# Tuning a nanobody against a VOC family protein

The target was a VOC family protein from Phenylobacterium sp.

Target sequence: MRDTPALQWEPVMAITGLDHVNIRTTELARTQAFFTEVLGLTVGWRPDFSFGGAWLYAGGKDVVHLVEVSRAGAASKGSSLDHFAFTIDDYDDARRRLEAAGVPYQASEAPNGGIRQFFVTEFNGVTFELNCRASPE

Starting nanobody, numbered sequentially: EVQLVESGGGLVKPGGSLRLSCAASGFTLSVYLMAWFRQAPGKEREFVSKIDYSGYTSYADSVKGRFTISRDNAKNSLYLQMNSLRAEDTAVYYCARAIVIGGKKGYIWGQGTLVTVSS

Predicted complex (target, then binder):
């Protein structure tokens, strides 16, 4: 075996990213349609769970998991988890999509002007951000 | 394919009622701004009513209090209940979905359904 105890394989756990957000909804089809048809995510592969749901993809990654439930969950308002955010590439197109659907939103800009945002609370009461970072020139 | 198909038009006497329906396919109606417009012979198409994503409704002044827009998510359908009909309500009624075309607001239209209000 090895002559020194320092030469041992040491397992190291590391978080390598945020994998997904999970949203519970009493209206699976409508929630899925909002994120796919208005916001442009796509439905993709999902393991064969015993409960209803959908996995919604951006850039090949299942970033939103929907779970169908019989009772509404708590809204984001008043919760310690205030919101989550998506990255978007076209601020004006996002605004037009939200406005065409009549989706209420608050527009915001970070203090140094490099990030423009929309905050949206969708009909299940979940608040999310659409985040558009300035392109480096 | 996105389609909107109106039905329920017909001939009705002044003071009568009709309910128009619009069946949507190829999209989920309840997550968009949906509207009714109408076009009388020789006139431009005019706004009648809308319902948005949040369920907020609005009406043209000429129909306020007489017409009610609604939707049924399970049937993917939009409705217009028209009460106290008048001769000036005679028009082809169109179901519409708001969209963005070339950076501008526009609509996808149905084929229309004729409403005739006549003695």
């Amino acid at each position: 075996m090895r002559d020194t105890p320092a030469l041992q394989w040491e397992p190291v756990m590391a978080i390598t990213g945020l994998d997904h957000v999970n949203i519970r909804t009493t209206e699976l089809a409508r929630t899925q349609a909002f994120f796919t048809e208005v916001l442009g995510l796509t439905v993709g592969w999902r393991p064969d769970f015993s409960f209803g749901g959908a996995w919604l993809y951006a850039g090949g990654k299942d970033v939103v998991h929907l779970v169908e439930v019989s009772r509404a969950g708590a809204a984001s308002k008043g919760s310690s988890l205030d919101h989550f955010a998506f990255t978007i590439d076209d601020y004006d197109d996002a605004r037009r999509r939200l406005e065409a659907a009549g989706v209420p939103y608050q527009a915001s800009e970070a203090p140094n002007g490099g990030i423009r945002q929309f905050f949206v609370t969708e009909f299940n009461g979940v608040t999310f951000e659409l985040n558009c970072r300035a392109s480096p020139e | 394919e996105v389609q909107l198909v109106e039905s329920g038009g017909g001939l009705v006497k002044p003071g009568g009622s009709l309910r128009l329906s619009c069946a949507a396919s190829g999209f989920t109606l309840s997550v968009y701004l949906m509207a009714w417009f109408r076009q009388a012979p020789g006139k431009e198409r005019e706004f009648v009513s809308k319902i948005d994503y949040s369920g907020y409704t609005s009406y043209a002044d000429s129909v306020k209090g007489r017409f009610t827009i609604s939707r049924d998510n399970a049937k993917n359908s939009l409705y217009l209940q028209m009460n106290s009909l008048r001769a000036e309500d005679t028009a082809v009624y169109y179901c519409a979905r708001a969209i963005v075309i070339g950076g501008k607001k526009g609509y996808i239209w149905g084929q229309g359904t004729l409403v005739t209000v006549s003695s």

Nothing was measured in a lab: every structure and every outcome came from a computational prediction.

## The CDR2 loop and its CDR1 neighbours

The first trial, p.Tyr53Leu/p.Gly103Leu, scored far below the starting design, which remained the template, the best design so far. In the binder's CDR2, Tyr53 had rested against the target's Phe34, Val103 and Phe123 and hydrogen-bonded to the Phe123 backbone. Leucine offered neither ring nor hydroxyl, while the CDR3 mutation added bulk near target Arg96. The variant could not be placed reliably, leaving the cause open.

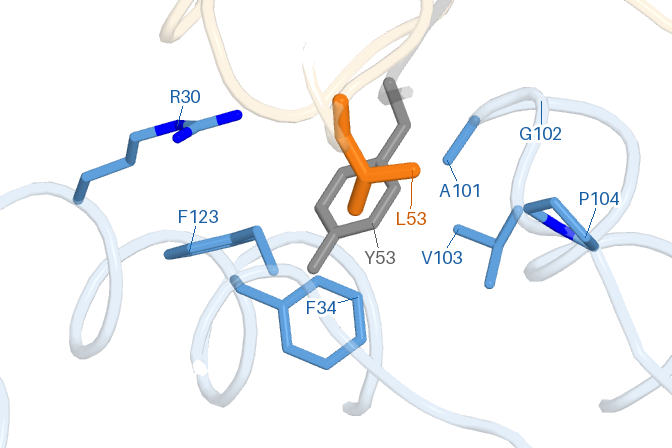
The p.Tyr53Leu site, with the old side chain gray, the new one orange, and target residues including Phe34, Val103 and Phe123 blue. These views use one predicted model apiece and draw its polar contacts as dashes; the text goes by what most predictions agree on, which may be fewer bonds.

Next, p.Thr28Asn/p.Tyr53Asp also scored far below the template. Thr28 in CDR1 had touched target Ala33 and hydrogen-bonded to target Glu37. No dependable complex emerged, but a charged aspartate was plausibly a poor match for the greasy surroundings of binder position 53.

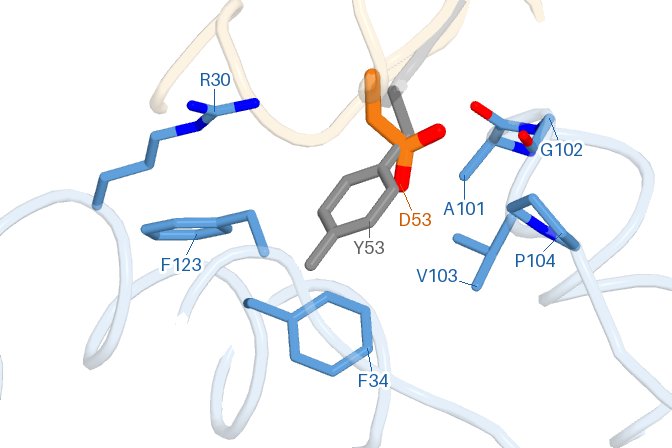
Target Phe34, Val103 and Phe123 around p.Tyr53Asp, with the variant overlaid on the earlier design's pose.

With p.Val31Ser/p.Asp52Leu/p.Ser54Trp, the design scored far below the template. The binder's Val31 had nestled among the target's helical Arg30, Ala33, Phe34 and Val38, while Asp52 and Ser54 in CDR2 lay near target Gly102. Lost nonpolar contact or crowding could have been responsible, though the variant's position was too uncertain to tell.

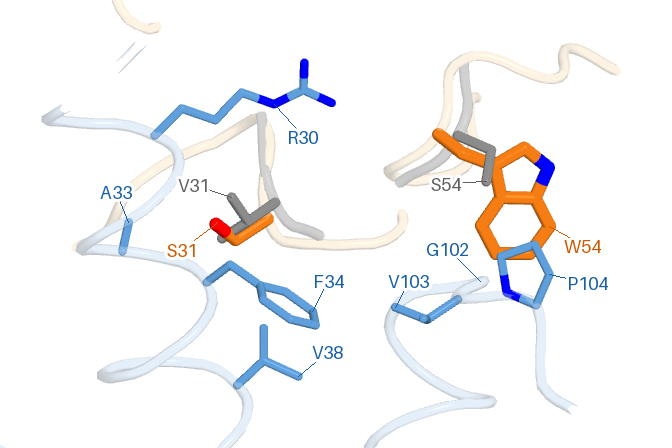
The p.Val31Ser/p.Ser54Trp sites, overlaid on the earlier pose beside target Ala33, Phe34 and Pro104.

## Facing the target's Arg30 and Ala100

The pair p.Ser30Thr/p.Ile99Thr scored above the template. Threonine at CDR1 position 30 leaned on target Arg30 and bonded to it through the binder's backbone, just as serine had. CDR3 position 99 only grazed target Ala100, before and after. The contacts did not explain the gain, and both mutations were carried forward.

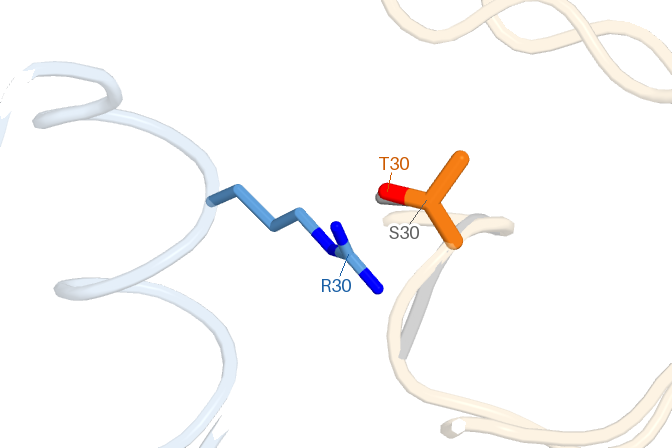
The p.Ser30Thr mutation beside target Arg30.

Against this new template, p.Phe27Asp/p.Thr30Arg scored far below. The binder's Phe27 had only brushed target Glu37, and its Thr30 had lain against target Arg30. Each mutation put a charge near a like charge, so repulsion was a reasonable suspect, although there was no trustworthy structure to check.

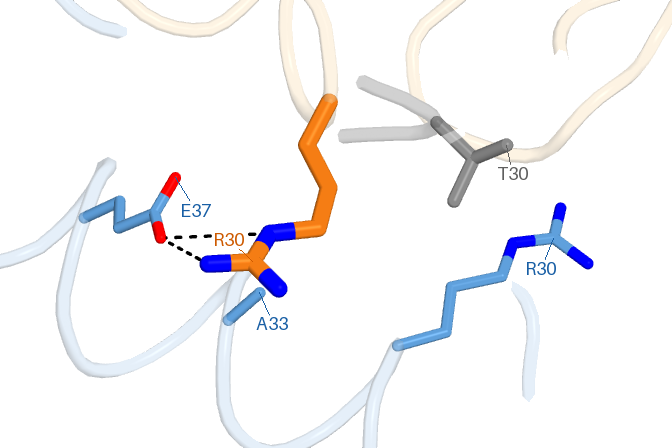
The p.Thr30Arg mutation with target Arg30, Ala33 and Glu37.

The trial of p.Leu33Thr/p.Asp52Asn/p.Ala98Leu, one mutation in each CDR, scored far below the template. Binder Thr33 kept a backbone bond to target Ala101 but traded leucine's nonpolar contact for another hydrogen bond. Binder Asn52 scarcely reached target Gly102, which aspartate had pressed against, and binder Leu98 met target Ala100 as alanine had. Looser packing may have outweighed the added bond.

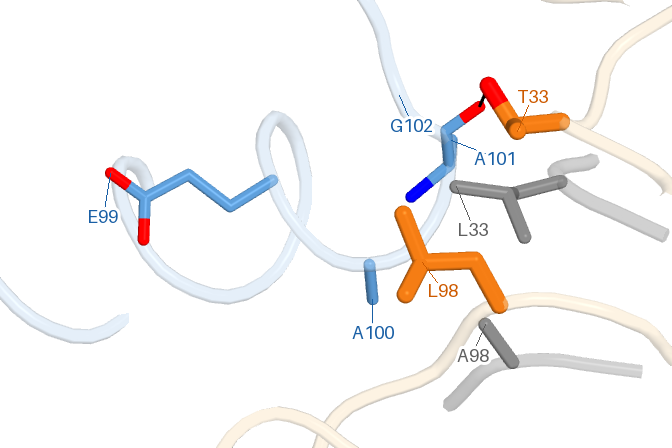
The p.Leu33Thr/p.Ala98Leu sites along target Glu99 to Gly102.

## Around the target's Phe34, Pro104 and Phe123

Then p.Tyr53Ile/p.Ser54Tyr scored below the template. Isoleucine still touched the target's Phe34 and Val103 but lost its Glu122 and Phe123. Next door, binder Tyr54 kept serine's contact with target Pro104, reached both lost residues and hydrogen-bonded to the backbone of target Thr121. Those additions apparently did not make up for the missing ring at 53.

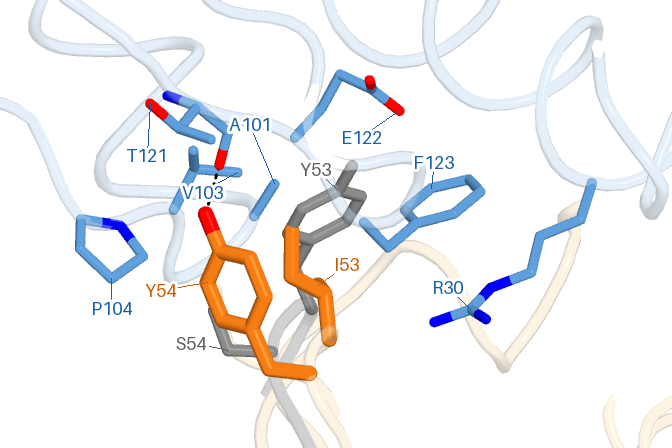
The p.Tyr53Ile/p.Ser54Tyr pair with target Val103, Pro104, Thr121 and Phe123.

The combination p.Val31Asn/p.Tyr53Phe/p.Thr57Lys scored far below the template. It made binder position 31 polar, removed the hydroxyl at 53 and added a charge at 57, a CDR2 position with no consistent target contact. Without a credible arrangement of the complex, the effects could not be separated.

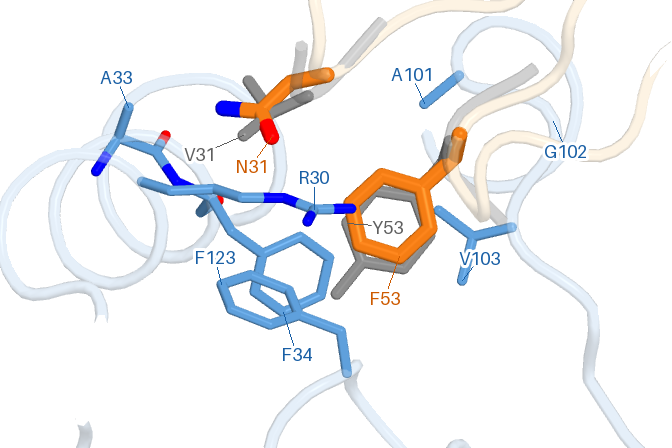
The p.Val31Asn/p.Tyr53Phe sites with target Arg30, Phe34 and Phe123.

With p.Thr30Ser/p.Ser54Tyr/p.Ala98Asn, the design scored above the template. The restored binder Ser30 met target Arg30 as before. Binder Tyr54, now beside an intact Tyr53, lay against the target's Pro104 and Phe123 and bonded to its Thr121 backbone. In CDR3, Asn98 replaced alanine's simple contact with hydrogen bonds to the backbone of target Glu99 and Ala100. Both larger side chains seemed suited to exposed backbone groups, though neither was tested alone.

Elsewhere, binder Tyr32 exchanged target Glu37 for Ala101, and binder Val31 lost target Val38. The binder's Tyr53 and Val100 picked up target Pro104 and Glu99, respectively. This design became the template.

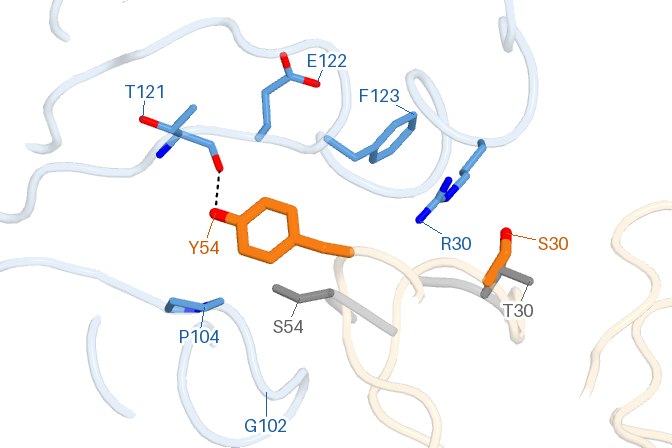
The p.Thr30Ser/p.Ser54Tyr sites with target Arg30, Pro104, Thr121 and Phe123.

## CDR1 along the target's helices

The double mutation p.Ser30Phe/p.Leu33Phe scored below the template. Both positions kept their backbone bonds, to target Arg30 and Ala101 respectively, but the rings found no new partners. Binder Tyr53 lost its hydrogen bond to target Phe123, suggesting that the extra bulk disturbed the neighbouring loop's fit.

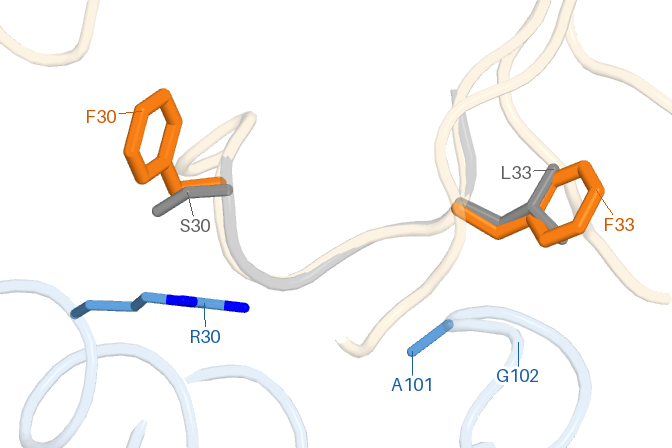
The p.Ser30Phe/p.Leu33Phe pair beside target Arg30, Ala101 and Gly102.

Next came p.Thr28Ser/p.Val31Tyr/p.Tyr53Leu, which scored far below the template. It trimmed the binder's side chain facing target Glu37, put a large ring where valine had fitted against the helix, and removed the ring beside target Phe123. Any of these might have mattered, as the prediction settled on no convincing placement.

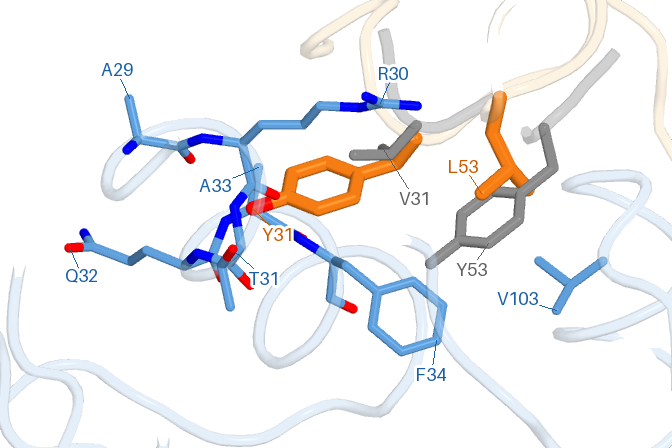
The p.Val31Tyr/p.Tyr53Leu sites, overlaid on the earlier pose near target Arg30, Ala33 and Phe34.

The trial of p.Val31Asn/p.Tyr53Phe/p.Tyr56Phe scored below the template. Binder Phe53 preserved the ring contacts but lost the bond to the backbone of target Phe123. Binder Asn31 hydrogen-bonded to the target's Arg30 and still touched its Phe34, but no longer its Ala33. Binder position 56 stayed out of steady contact, while the binder's Tyr32 gained target Val38 and its Val100 lost target Arg96. The same mutations at 31 and 53 had been part of a larger loss earlier, but both the template and the third mutation differed.

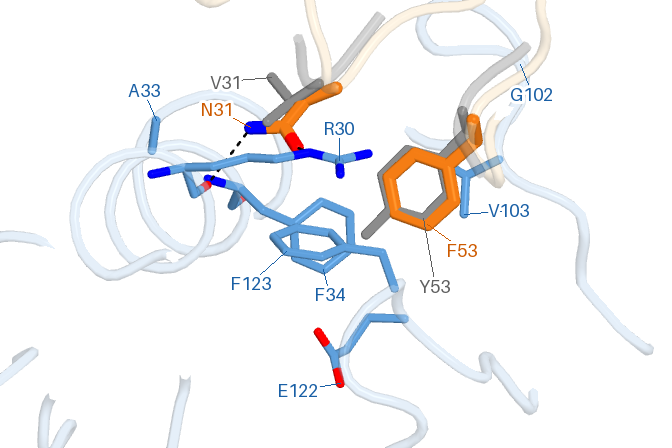
The p.Val31Asn/p.Tyr53Phe sites among target Arg30, Phe34, Glu122 and Phe123.

Within CDR1, p.Phe27Tyr/p.Ser30Gln also scored below the template. Binder position 27 still only skimmed target Glu37, and glutamine repeated serine's contacts with target Arg30. Binder Tyr32 even gained a bond to target Glu37 and contact with target Val38, so the contacts offered no clear explanation.

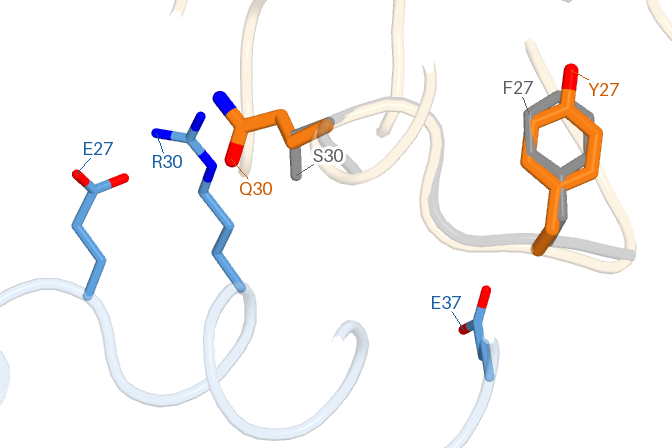
The p.Phe27Tyr/p.Ser30Gln pair with target Glu27, Arg30 and Glu37.

## CDR2 beside the target's Thr121 to Phe123

With p.Tyr54Ile/p.Asn98Phe, the design scored far below the template. Binder Ile54 hardly reached the target and could not bond to its Thr121. Binder Phe98 rested on target Gly102, giving up the bonds to target Glu99 and Ala100. The binder's Val100 also lost target Arg96, though its Tyr32 regained target Glu37. Removing two hydrogen-bonding side chains together probably contributed to the drop.

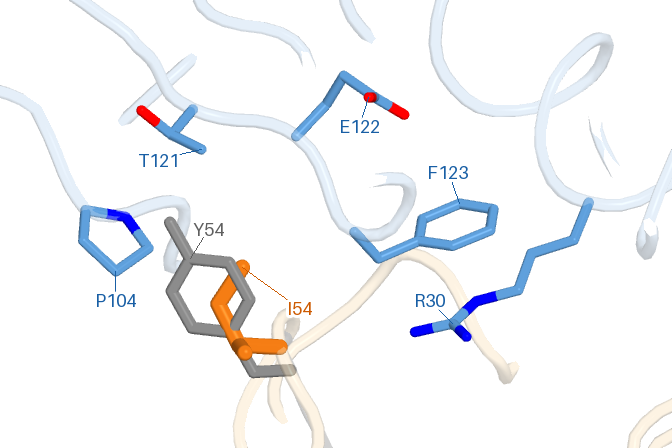
The p.Tyr54Ile mutation with target Pro104, Thr121 and Phe123.

The pair p.Phe27Asn/p.Tyr53Asn scored far below the template. Binder Asn53 retained only its backbone bond to target Arg30, losing all of tyrosine's packing. New contacts from binder Tyr32 and Tyr54 to target Glu37 and Glu122 evidently did not compensate. Binder position 27 remained peripheral, although its phenylalanine may have supported CDR1's shape.

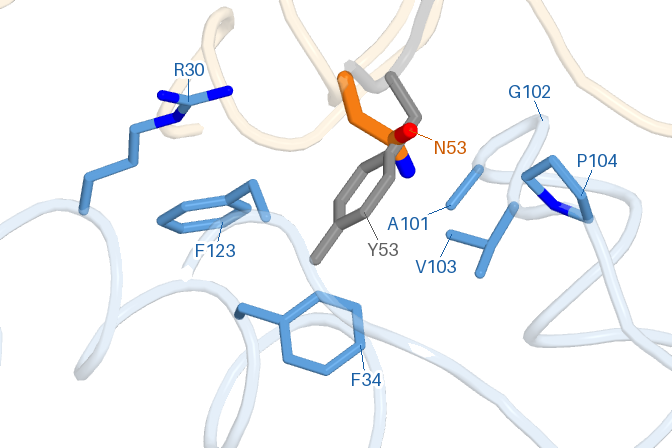
The p.Tyr53Asn mutation with target Arg30, Phe34, Val103 and Phe123.

Two reversions, p.Tyr54Ser/p.Thr99Ile, scored far below the template. Serine just brushed the target's Pro104 and lost its Phe123 and Thr121, while binder position 99 still only grazed target Ala100. CDR1 recovered some starting contacts, but binder Tyr32, Tyr53 and Asn98 lost their links to target Ala101, Pro104 and Glu99, respectively. The contacts pointed toward Tyr54 as the costlier loss, without excluding a role for Thr99.

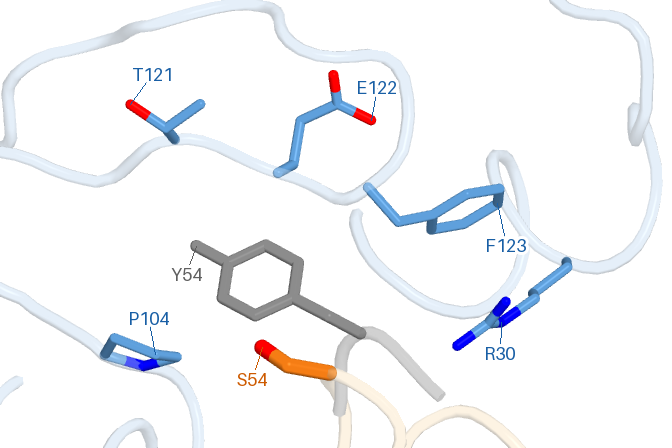
The p.Tyr54Ser mutation beside target Pro104, Thr121 and Phe123.

The trial of p.Val31Ser/p.Tyr54Ser scored far below the template. Small polar side chains replaced those that had met the target's Ala33 and Phe34 on one side and its Pro104 and Phe123 on the other. No reliable complex was predicted, perhaps because both patches were thinned at once.

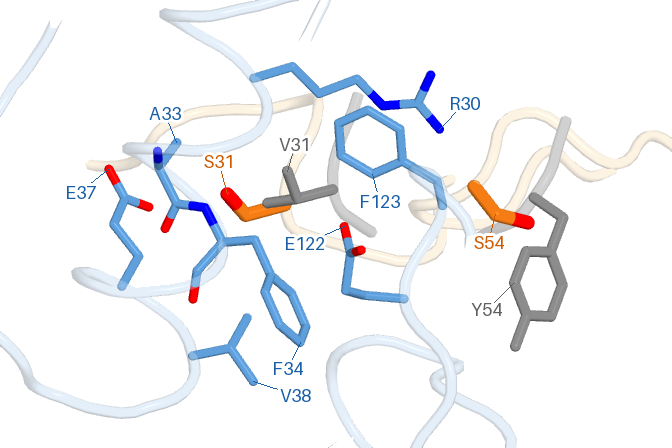
The p.Val31Ser/p.Tyr54Ser pair with target Ala33, Phe34 and Phe123.

## The interface as a whole

The best design carried p.Ser54Tyr/p.Ala98Asn/p.Ile99Thr and scored far above the start, with an interface predicted at moderate confidence.

Its sequence: EVQLVESGGGLVKPGGSLRLSCAASGFTLSVYLMAWFRQAPGKEREFVSKIDYYGYTSYADSVKGRFTISRDNAKNSLYLQMNSLRAEDTAVYYCARNTVIGGKKGYIWGQGTLVTVSS

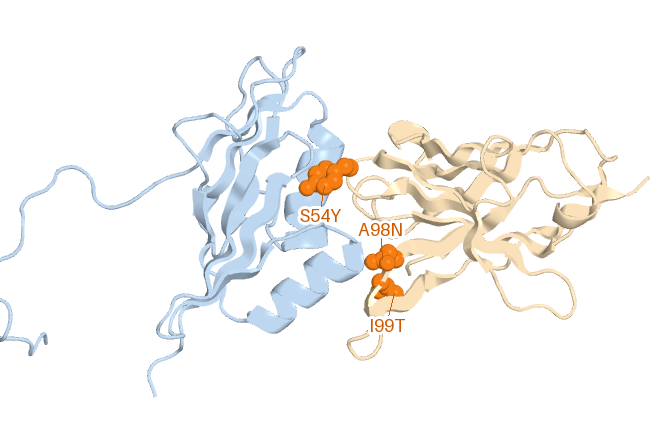
The whole final complex, with the target pale blue, the binder pale orange and side chains that differ from the start as orange spheres.

The predictions favored two adjacent tyrosines in CDR2, each combining a ring for nonpolar packing with a hydroxyl for the target's backbone. Binder Tyr53 covered target Phe34, Val103 and Phe123, while binder Tyr54 extended to target Pro104 and Thr121. Every variant replacing either scored below its template, though always alongside other mutations.

Around that core, the favored binder had a hydrogen-bonding Thr28 facing target Glu37, a small serine or threonine at 30, and a compact, nonpolar Val31 against the helix. Its Leu33 made a backbone bond to target Ala101, its Asn98 offered an amide to the target's backbone, and its Val100 packed nearby. Binder Thr99 stayed without a clear contact role. The predictions argued against shrinking either tyrosine, adding bulk at binder positions 30 and 31, making 31 polar, or placing like charges near the target's Arg30 and Glu37.